Client: The target is an M67 family metallopeptidase from Deinococcus.

Target sequence: MTLHLPVALIHALWAHAERDAPRECVGVLGGVLDGETGRAEALYPLANISGRPTTEYLADPVHLLRALKVMAADRQHLVALYHSHPLGPARPSATDAQLAQYPVPYVIADLSTRTLAAFRLPGGTVVPITSG

Starting minibinder: MKDPKEVLEKYYKLLEEAGDDLEAFVAILGAMALDIVNNVPELAGKIIEVTQGDKSKARLEITEDLVKVTLWDLKDPENPEFEQAYKKR

This is the structural model for those sequences.
């Protein structure tokens, strides 16, 4: 499985991560499934309502529901979730794996190294990211 | 630590008052999940199911560390509309 992120969405993701630092940002990506590739077409930033937002994220459930409904109305699929690690690393935490509920890649934006990486959770398998 | 009966009665009333407002229903489910996981350890191991009229069903799967909330449109019972896990603070 591969995740394709258009350059414009990569920029929007970093802008969200940088704006919210030192808090973790969180959001979802909608798009299309093309064989073994999820192709992102839209980025939906969500509020992080975690009680410990510098090291954890919890998406606002109303914003998450709204994003999922907009995707469905636009005939899009959920293709990824994303969140940031302001101090790294570019790897999922045990909490990230424990909380993963969707069978799609989780993109982690590591602000300390400006690294994007994607994983299937809870297993932790790397998902290649392509851009264009 | 909170009394399980009091917490459940509070949230059942709030869920009922939400009526057909799905966003309110989902917001209340999130608050309920957080209150349970942080303050009601006696509910660990339980599964709670609630409905929004004849339109939606929600399930809270409660553990010591986590409450998983799942929501379905009853017209599409095989595909959850919303899923989120709520971890103890």
């Amino acid at each position: 499985m591969t995740l394709h992120l258009p350059v414009a969405l990569i920029h929007a993701l970093w802008a969200h991560a940088e704006r919210d630092a030192p808090r973790e940002c969180v959001g979802v990506l909608g798009g299309v499934l093309d064989g073994e590739t999820g192709r992102a077409e839209a980025l939906y930033p969500l509020a992080n309502i975690s009680g410990r937002p510098t090291t954890e994220y919890l998406a606002d459930p109303v914003h998450l529901l709204r994003a999922l409904k907009v995707m469905a109305a636009d005939r899009q699929h959920l293709v990824a979730l994303y969140h940031s690690h302001p101090l790294g690393p570019a790897r999922p935490s045990a909490t990230d794996a424990q909380l993963a509920q969707y069978p799609v890649p989780y993109v982690i934006a590591d602000l300390s190294t400006r690294t994007l990486a994607a994983f299937r959770l809870p297993g932790g398998t790397v998902v290649p990211i392509t851009s264009g | 630590m909170k009394d399980p009966k009091e917490v459940l009665e509070k949230y059942y009333k709030l869920l009922e008052e939400a009526g057909d407002d799905l966003e309110a229903f989902v917001a209340i489910l999130g608050a309920m999940a957080l209150d349970i996981v942080n303050n009601v350890p006696e509910l660990a191991g339980k599964i709670i199911e609630v409905t929004q009229g004849d339109k939606s069903k929600a399930r809270l799967e409660i553990t010591e560390d986590l409450v998983k909330v799942t929501l379905w449109d009853l017209k599409d019972p095989e595909n959850p509309e919303f899923e989120q896990a709520y971890k103890k603070r």

Consultant: All structures and binding effects here are computed predictions, plausible estimates rather than measurements.

Client: What does L22V/L66R do to the binder?

Consultant: It is predicted to bind much more weakly. Originally, Leu22 in binder helix 2 rests against target Leu65, and Leu66 in binder strand 3 against target Gln98. With one leucine shortened and the other replaced by a charged residue, the binder has no reliable placement.

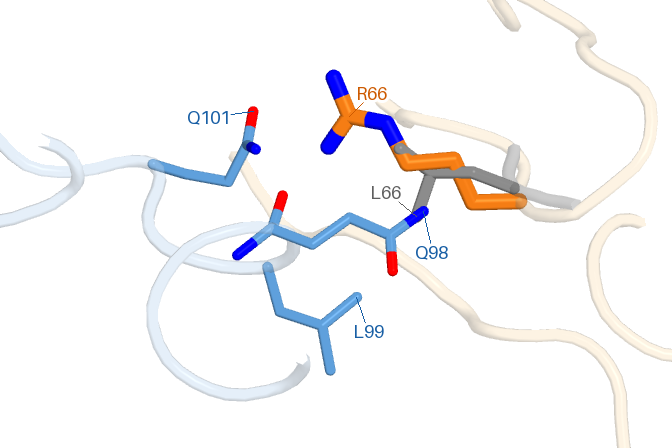
L66R near target Gln98, Leu99 and Gln101, with the old side chain gray, the new one orange and the target blue. These views use one predicted model apiece and draw its polar contacts as dashes; only those that persist from model to model count as bonds in the text.

Client: And E23Q/E83Y/Q84V?

Consultant: These are expected to hurt badly, leaving no dependable binding mode. Binder Glu23 forms a salt bridge with target Arg66, which neutral glutamine cannot do. On binder strand 4, Glu83 lies against target Tyr102, and Gln84 hydrogen-bonds to the backbone of target Ala59, a bond valine's side chain cannot supply.

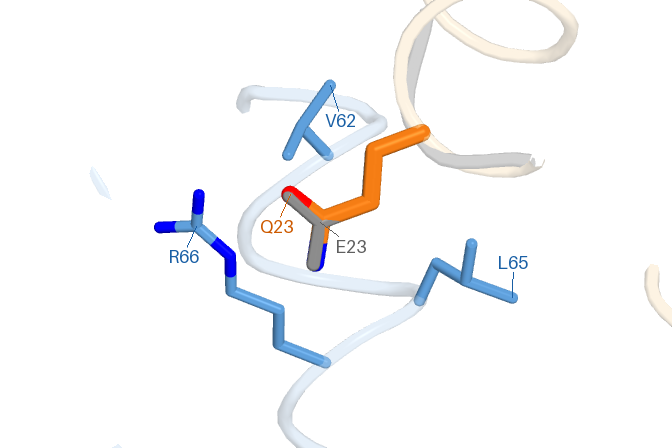
E23Q beside target Val62, Leu65 and Arg66.

Client: How about D65W/E83N?

Consultant: Predicted binding is far weaker, and the binder's position becomes uncertain. Its loop residue Asp65 only grazes target Gln98, and its Glu83 hydrogen-bonds to target Tyr102 through the backbone, which asparagine retains. The old contacts don't readily explain this loss.

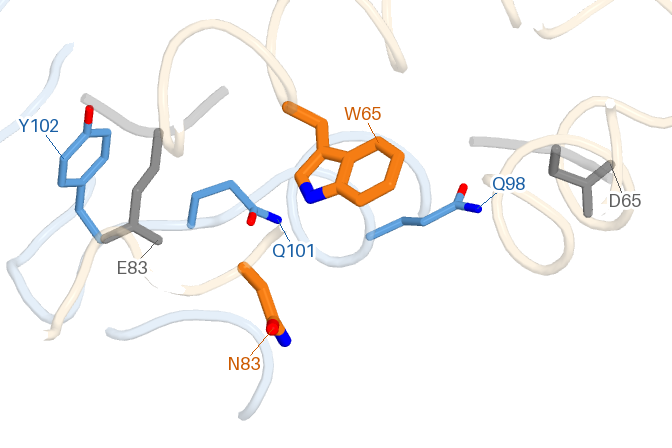
D65W/E83N with target Gln98, Gln101 and Tyr102.

Client: What happens with two aromatics, E23W/K68Y?

Consultant: They are expected to hurt greatly. Tryptophan removes the charge facing target Arg66, while tyrosine replaces the flexible strand 3 lysine lying against target Gln101. No convincing complex emerges.

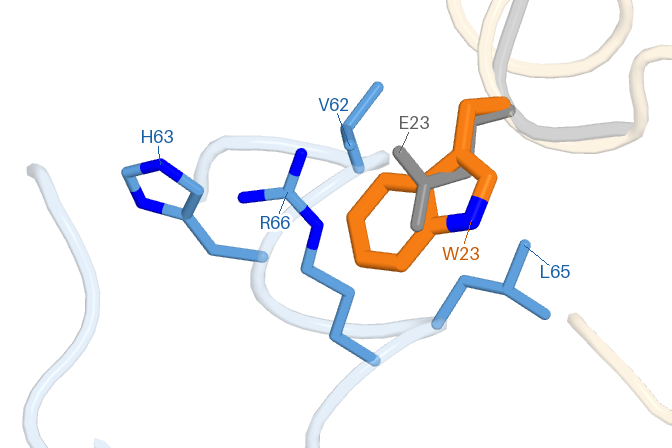
E23W with target Val62, His63, Leu65 and Arg66.

Client: And E23R/Y86F?

Consultant: This variant is predicted to bind far more weakly, with no settled placement. Phenylalanine keeps the ring that binder Tyr86 sets against target Leu58, so repulsion between the new arginine and target Arg66 seems the likelier problem, though neither mutation is tested alone.

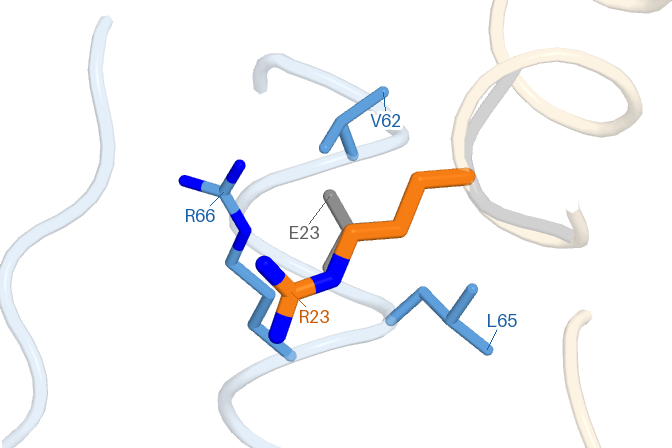
E23R beside target Val62, Leu65 and Arg66.

Client: What about E23D/A27Y/Y86I?

Consultant: Much weaker binding is predicted, in a different orientation. Binder Ala27 hardly reaches target Val62, whereas Tyr27 hydrogen-bonds to the target's Ala59 backbone and touches its Leu64, Gln101 and Tyr102. But binder Asp23 now meets target Tyr102 instead of Arg66, and binder Ile86 loses target Leu58. New contacts need not compensate for displaced ones.

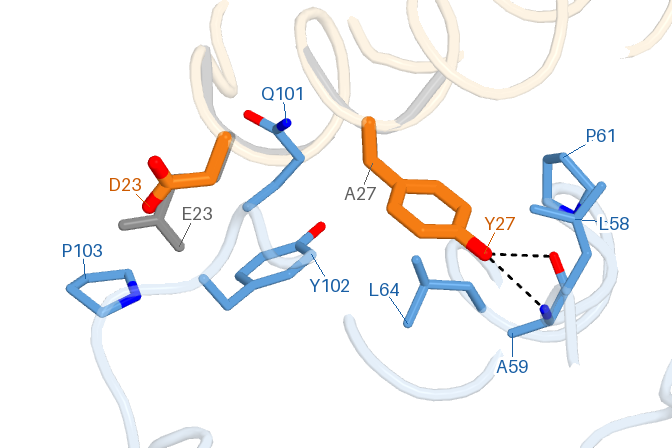
E23D/A27Y with target Ala59, Leu64, Gln101 and Tyr102.

Client: How does K75S/E83P fare?

Consultant: It is predicted to bind much more tightly and becomes the best design so far, so both mutations carry forward. Binder loop position 75 has no lasting target contact before or after. Binder Pro83 keeps the backbone hydrogen bond and packing with target Tyr102 and adds target Gln101. Proline restricts the backbone and may hold strand 4 in a suitable shape, although its effect isn't isolated.

Nearby, binder Asp73 takes over the salt bridge to target Lys69 from binder Glu81, which also leaves target Leu65. Binder Val26 gains target Val62, and binder Phe82 trades target Pro61 for Leu68.

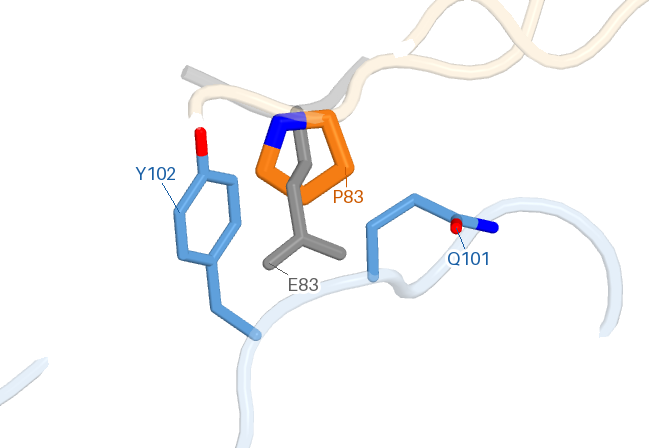
E83P beside target Gln101 and Tyr102.

Client: What does E23F/F82Y do on that background?

Consultant: The pair is expected to hurt severely. Binder Phe23 keeps touching target Val62 and Arg66 and adds Leu65, but loses the salt bridge. Binder Tyr82 retains target Leu65 and Leu68 and adds Lys69. The lost charge pair, or a hydroxyl near those leucines, may outweigh the extra packing.

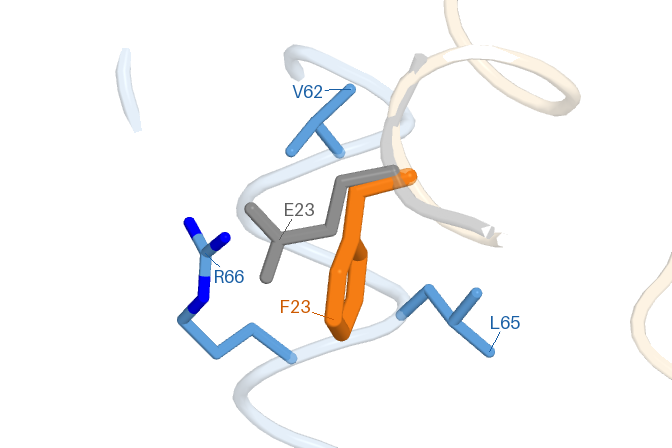
E23F with target Val62, Leu65 and Arg66.

Client: And E23K/A85R?

Consultant: Binding is predicted to be far weaker, with no trustworthy arrangement. Lysine brings a like charge toward target Arg66, and arginine may crowd the spot where the binder's small Ala85 fits against target Leu99 and Gln101.

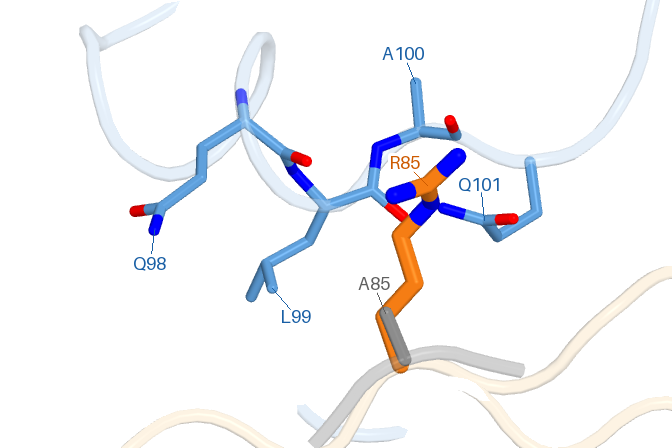
A85R near target Gln98, Leu99 and Gln101.

Client: What comes of L22K/E23S/Q84I?

Consultant: It is expected to hurt greatly, and the binder finds no clear position. The mutations put a charge beside hydrophobic target Leu65 and remove the groups that bond to target Arg66 and Ala59. Any of these could contribute.

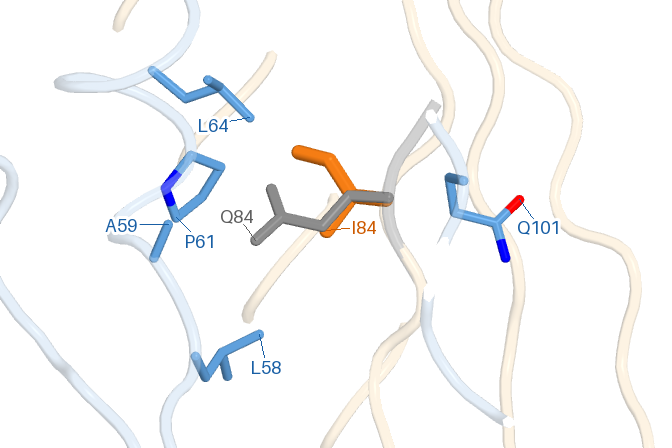
Q84I with target Leu58, Ala59 and Pro61.

Client: How about E23S/A27H?

Consultant: This design is predicted to bind much more weakly, and it docks differently. Binder Ser23 leaves target Arg66 for the backbone of target Gln101. Binder His27, where alanine only skimmed target Val62, bonds to the target's Ala59 backbone. As in the round with Tyr27, changing Glu23 while adding a ring at 27 accompanies a shifted binder.

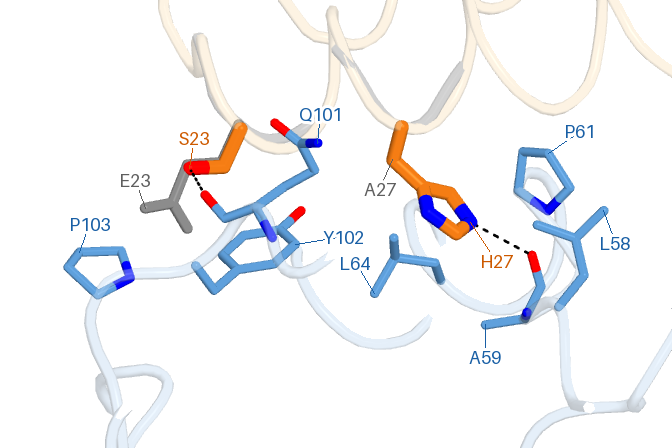
E23S/A27H with target Ala59, Leu64, Gln101 and Tyr102.

Client: And L22Y/R89Q?

Consultant: Weaker binding is predicted. Binder Tyr22 keeps target Leu65 and adds Lys69. At the binder's tail, Arg89 only brushes target Arg52, while Gln89 hydrogen-bonds with target Ser50, Gly51 and Arg52. Binder Gln84 loses target Pro61, but the contacts don't clearly explain the decline.

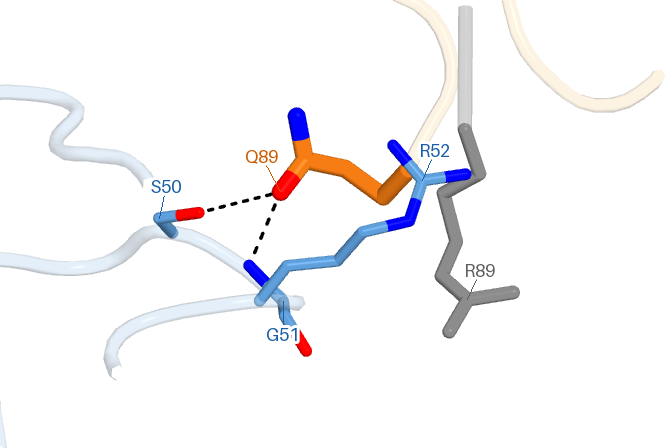
R89Q beside target Ser50, Gly51 and Arg52.

Client: What does A27V/Q84N do?

Consultant: It is expected to hurt. Binder position 27 still scarcely meets target Val62. Binder Asn84, one methylene shorter than glutamine, loses the bond to target Ala59 and the packing against target Leu58 and Pro61, suggesting that reach matters. Binder Leu34 also loses target Leu58.

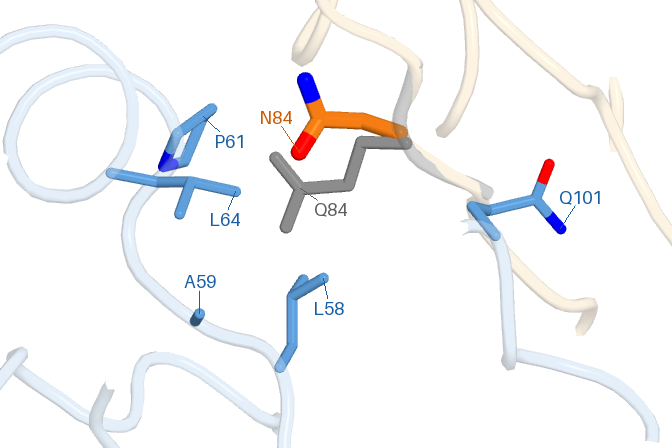
Q84N with target Leu58, Ala59 and Pro61.

Client: And L34F/Q84V?

Consultant: That pair is predicted to bind more weakly. In binder helix 2, Leu34 touches target Leu58, but the larger Phe34 makes no consistent contact. Binder Val84 cannot hydrogen-bond through its side chain to target Ala59 and only skims the surrounding residues.

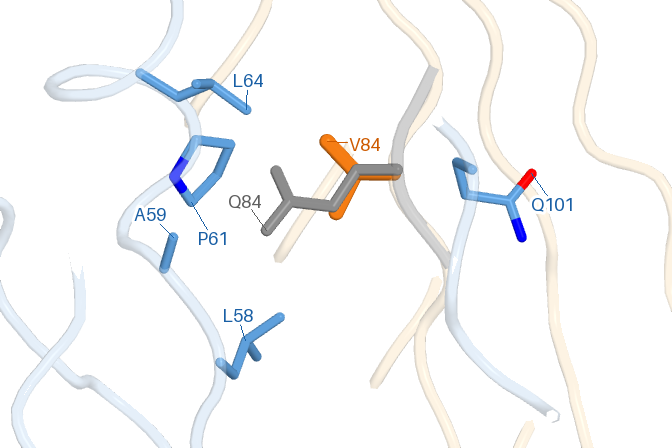
Q84V near target Leu58, Ala59 and Pro61.

Client: What about L34I/P83G/A85Y?

Consultant: Together they are expected to hurt badly, leaving no credible complex. Glycine may loosen the strand beside target Tyr102, tyrosine may be too bulky against target Leu99 and Gln101, and isoleucine reshapes the side chain facing target Leu58.

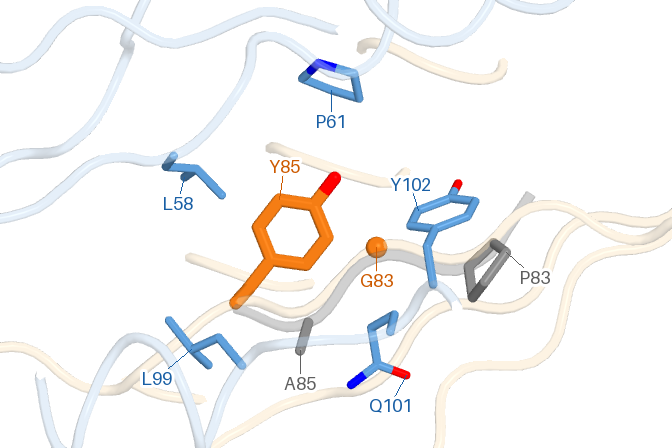
P83G/A85Y with target Leu99, Gln101 and Tyr102.

Client: How does L22A/V26I/F82L fare?

Consultant: Predicted binding is far weaker, with the placement unresolved. The binder's Leu22, Val26 and Phe82 together cover Pro61, Val62, Leu65 and Leu68 on a target helix. All the replacements are hydrophobic too, so size and shape probably matter on this patch.

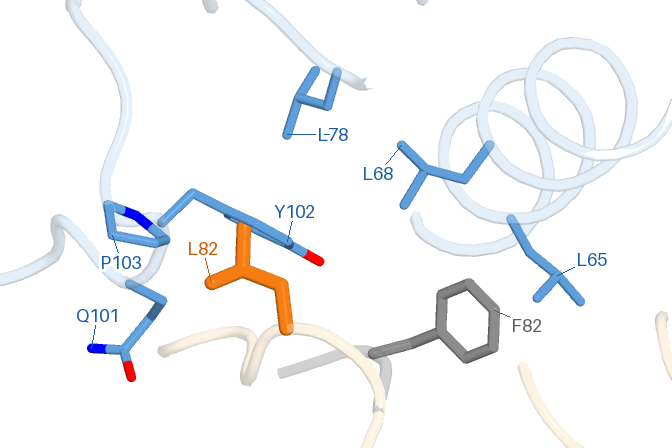
F82L near target Leu65, Leu68 and Tyr102.

Client: And A24K/I28V/A31N?

Consultant: These are expected to help, and they carry forward in the best design so far. None of these binder helix 2 positions touches the target consistently, before or after, so direct contacts don't explain the gain. An effect on the helix's own packing or surface is possible.

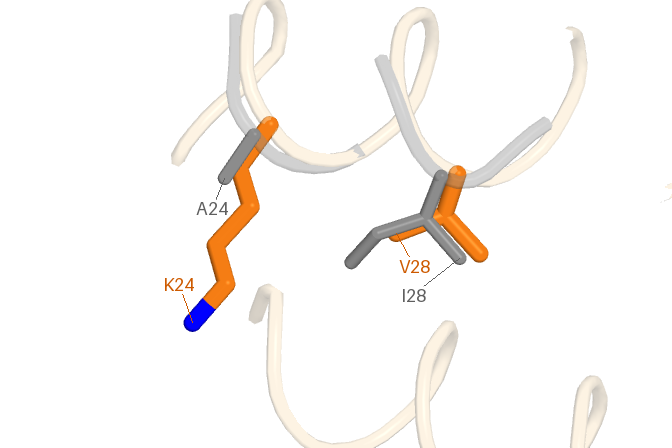
A24K/I28V, with no target residue near enough to draw.

Client: What does Q84A/R89E do from there?

Consultant: It is predicted to bind more weakly. Binder Ala84 gives up the bond to target Ala59 and the contact with target Pro61. Binder position 89 remains at the fringe of target Arg52, so the newly opposite charges yield no salt bridge.

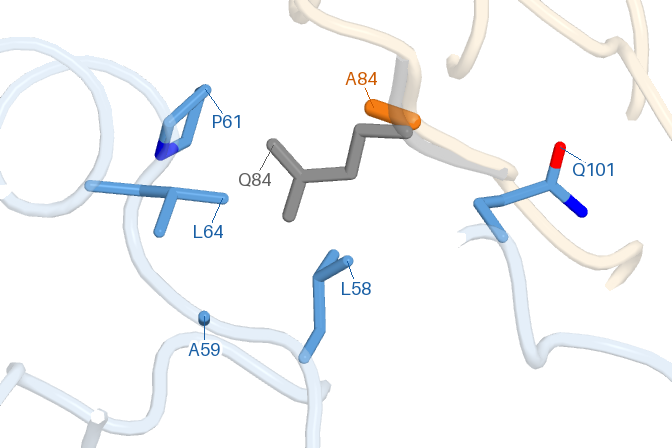
Q84A with target Ala59, Pro61 and Gln101.

Client: And E23D/K68Q/P83D?

Consultant: They are expected to hurt severely, and no reliable docking remains. Binder Asp23 keeps its charge but may fall short of target Arg66. Replacing binder Lys68 may disturb the hydrogen bond it now makes to target Gln101, and binder Asp83 lacks proline's rigidity beside target Tyr102.

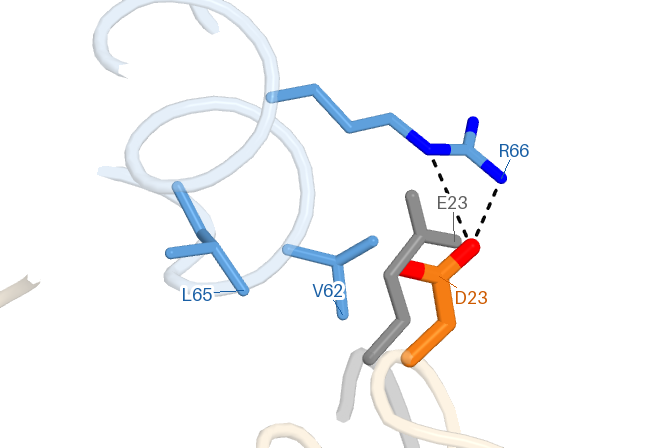
E23D beside target Val62, Leu65 and Arg66.

Client: Which design is best overall?

Consultant: The one carrying A24K/I28V/A31N/K75S/E83P. It is predicted to bind much more tightly than the start, with a confidently modelled interface.

Final sequence: MKDPKEVLEKYYKLLEEAGDDLEKFVAVLGNMALDIVNNVPELAGKIIEVTQGDKSKARLEITEDLVKVTLWDLSDPENPEFPQAYKKR

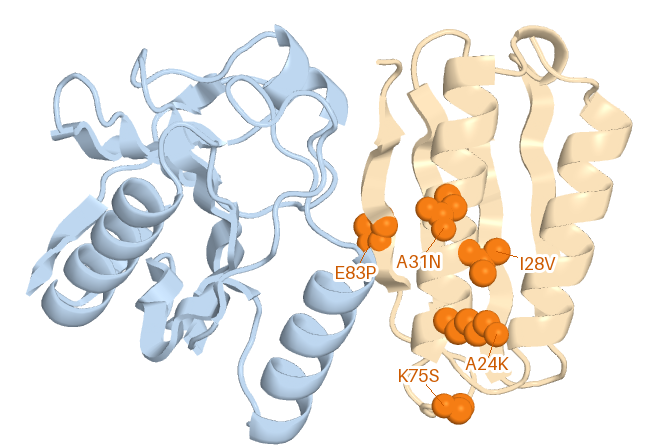
The final complex, with the target pale blue, the binder pale orange and side chains that differ from the start as orange spheres.

Client: So what does this target want from a binder?

Consultant: Every round combines mutations, so individual preferences are inferred. The predictions favor closely fitting hydrophobic side chains, the binder's Leu22, Val26, Leu71 and Phe82, over the target's Pro61, Val62, Leu65 and Leu68. Acidic binder residues border that patch, with Glu23 pairing with target Arg66 and Asp73 with target Lys69.

On binder strand 4, they favor rigid Pro83 against target Gln101 and Tyr102, Gln84 long enough to bond to the target's Ala59 backbone, and small Ala85 beside target Leu99. Binder Leu34 and Tyr86 cover target Leu58, binder Lys68 bonds to target Gln101, and binder Lys87 pairs with target Glu56.

The predictions argue against replacing the binder's Leu22, Glu23 or Gln84, or enlarging its Ala85, since every variant doing so is expected to bind more weakly. They also discourage adding bulky rings just to make more contacts.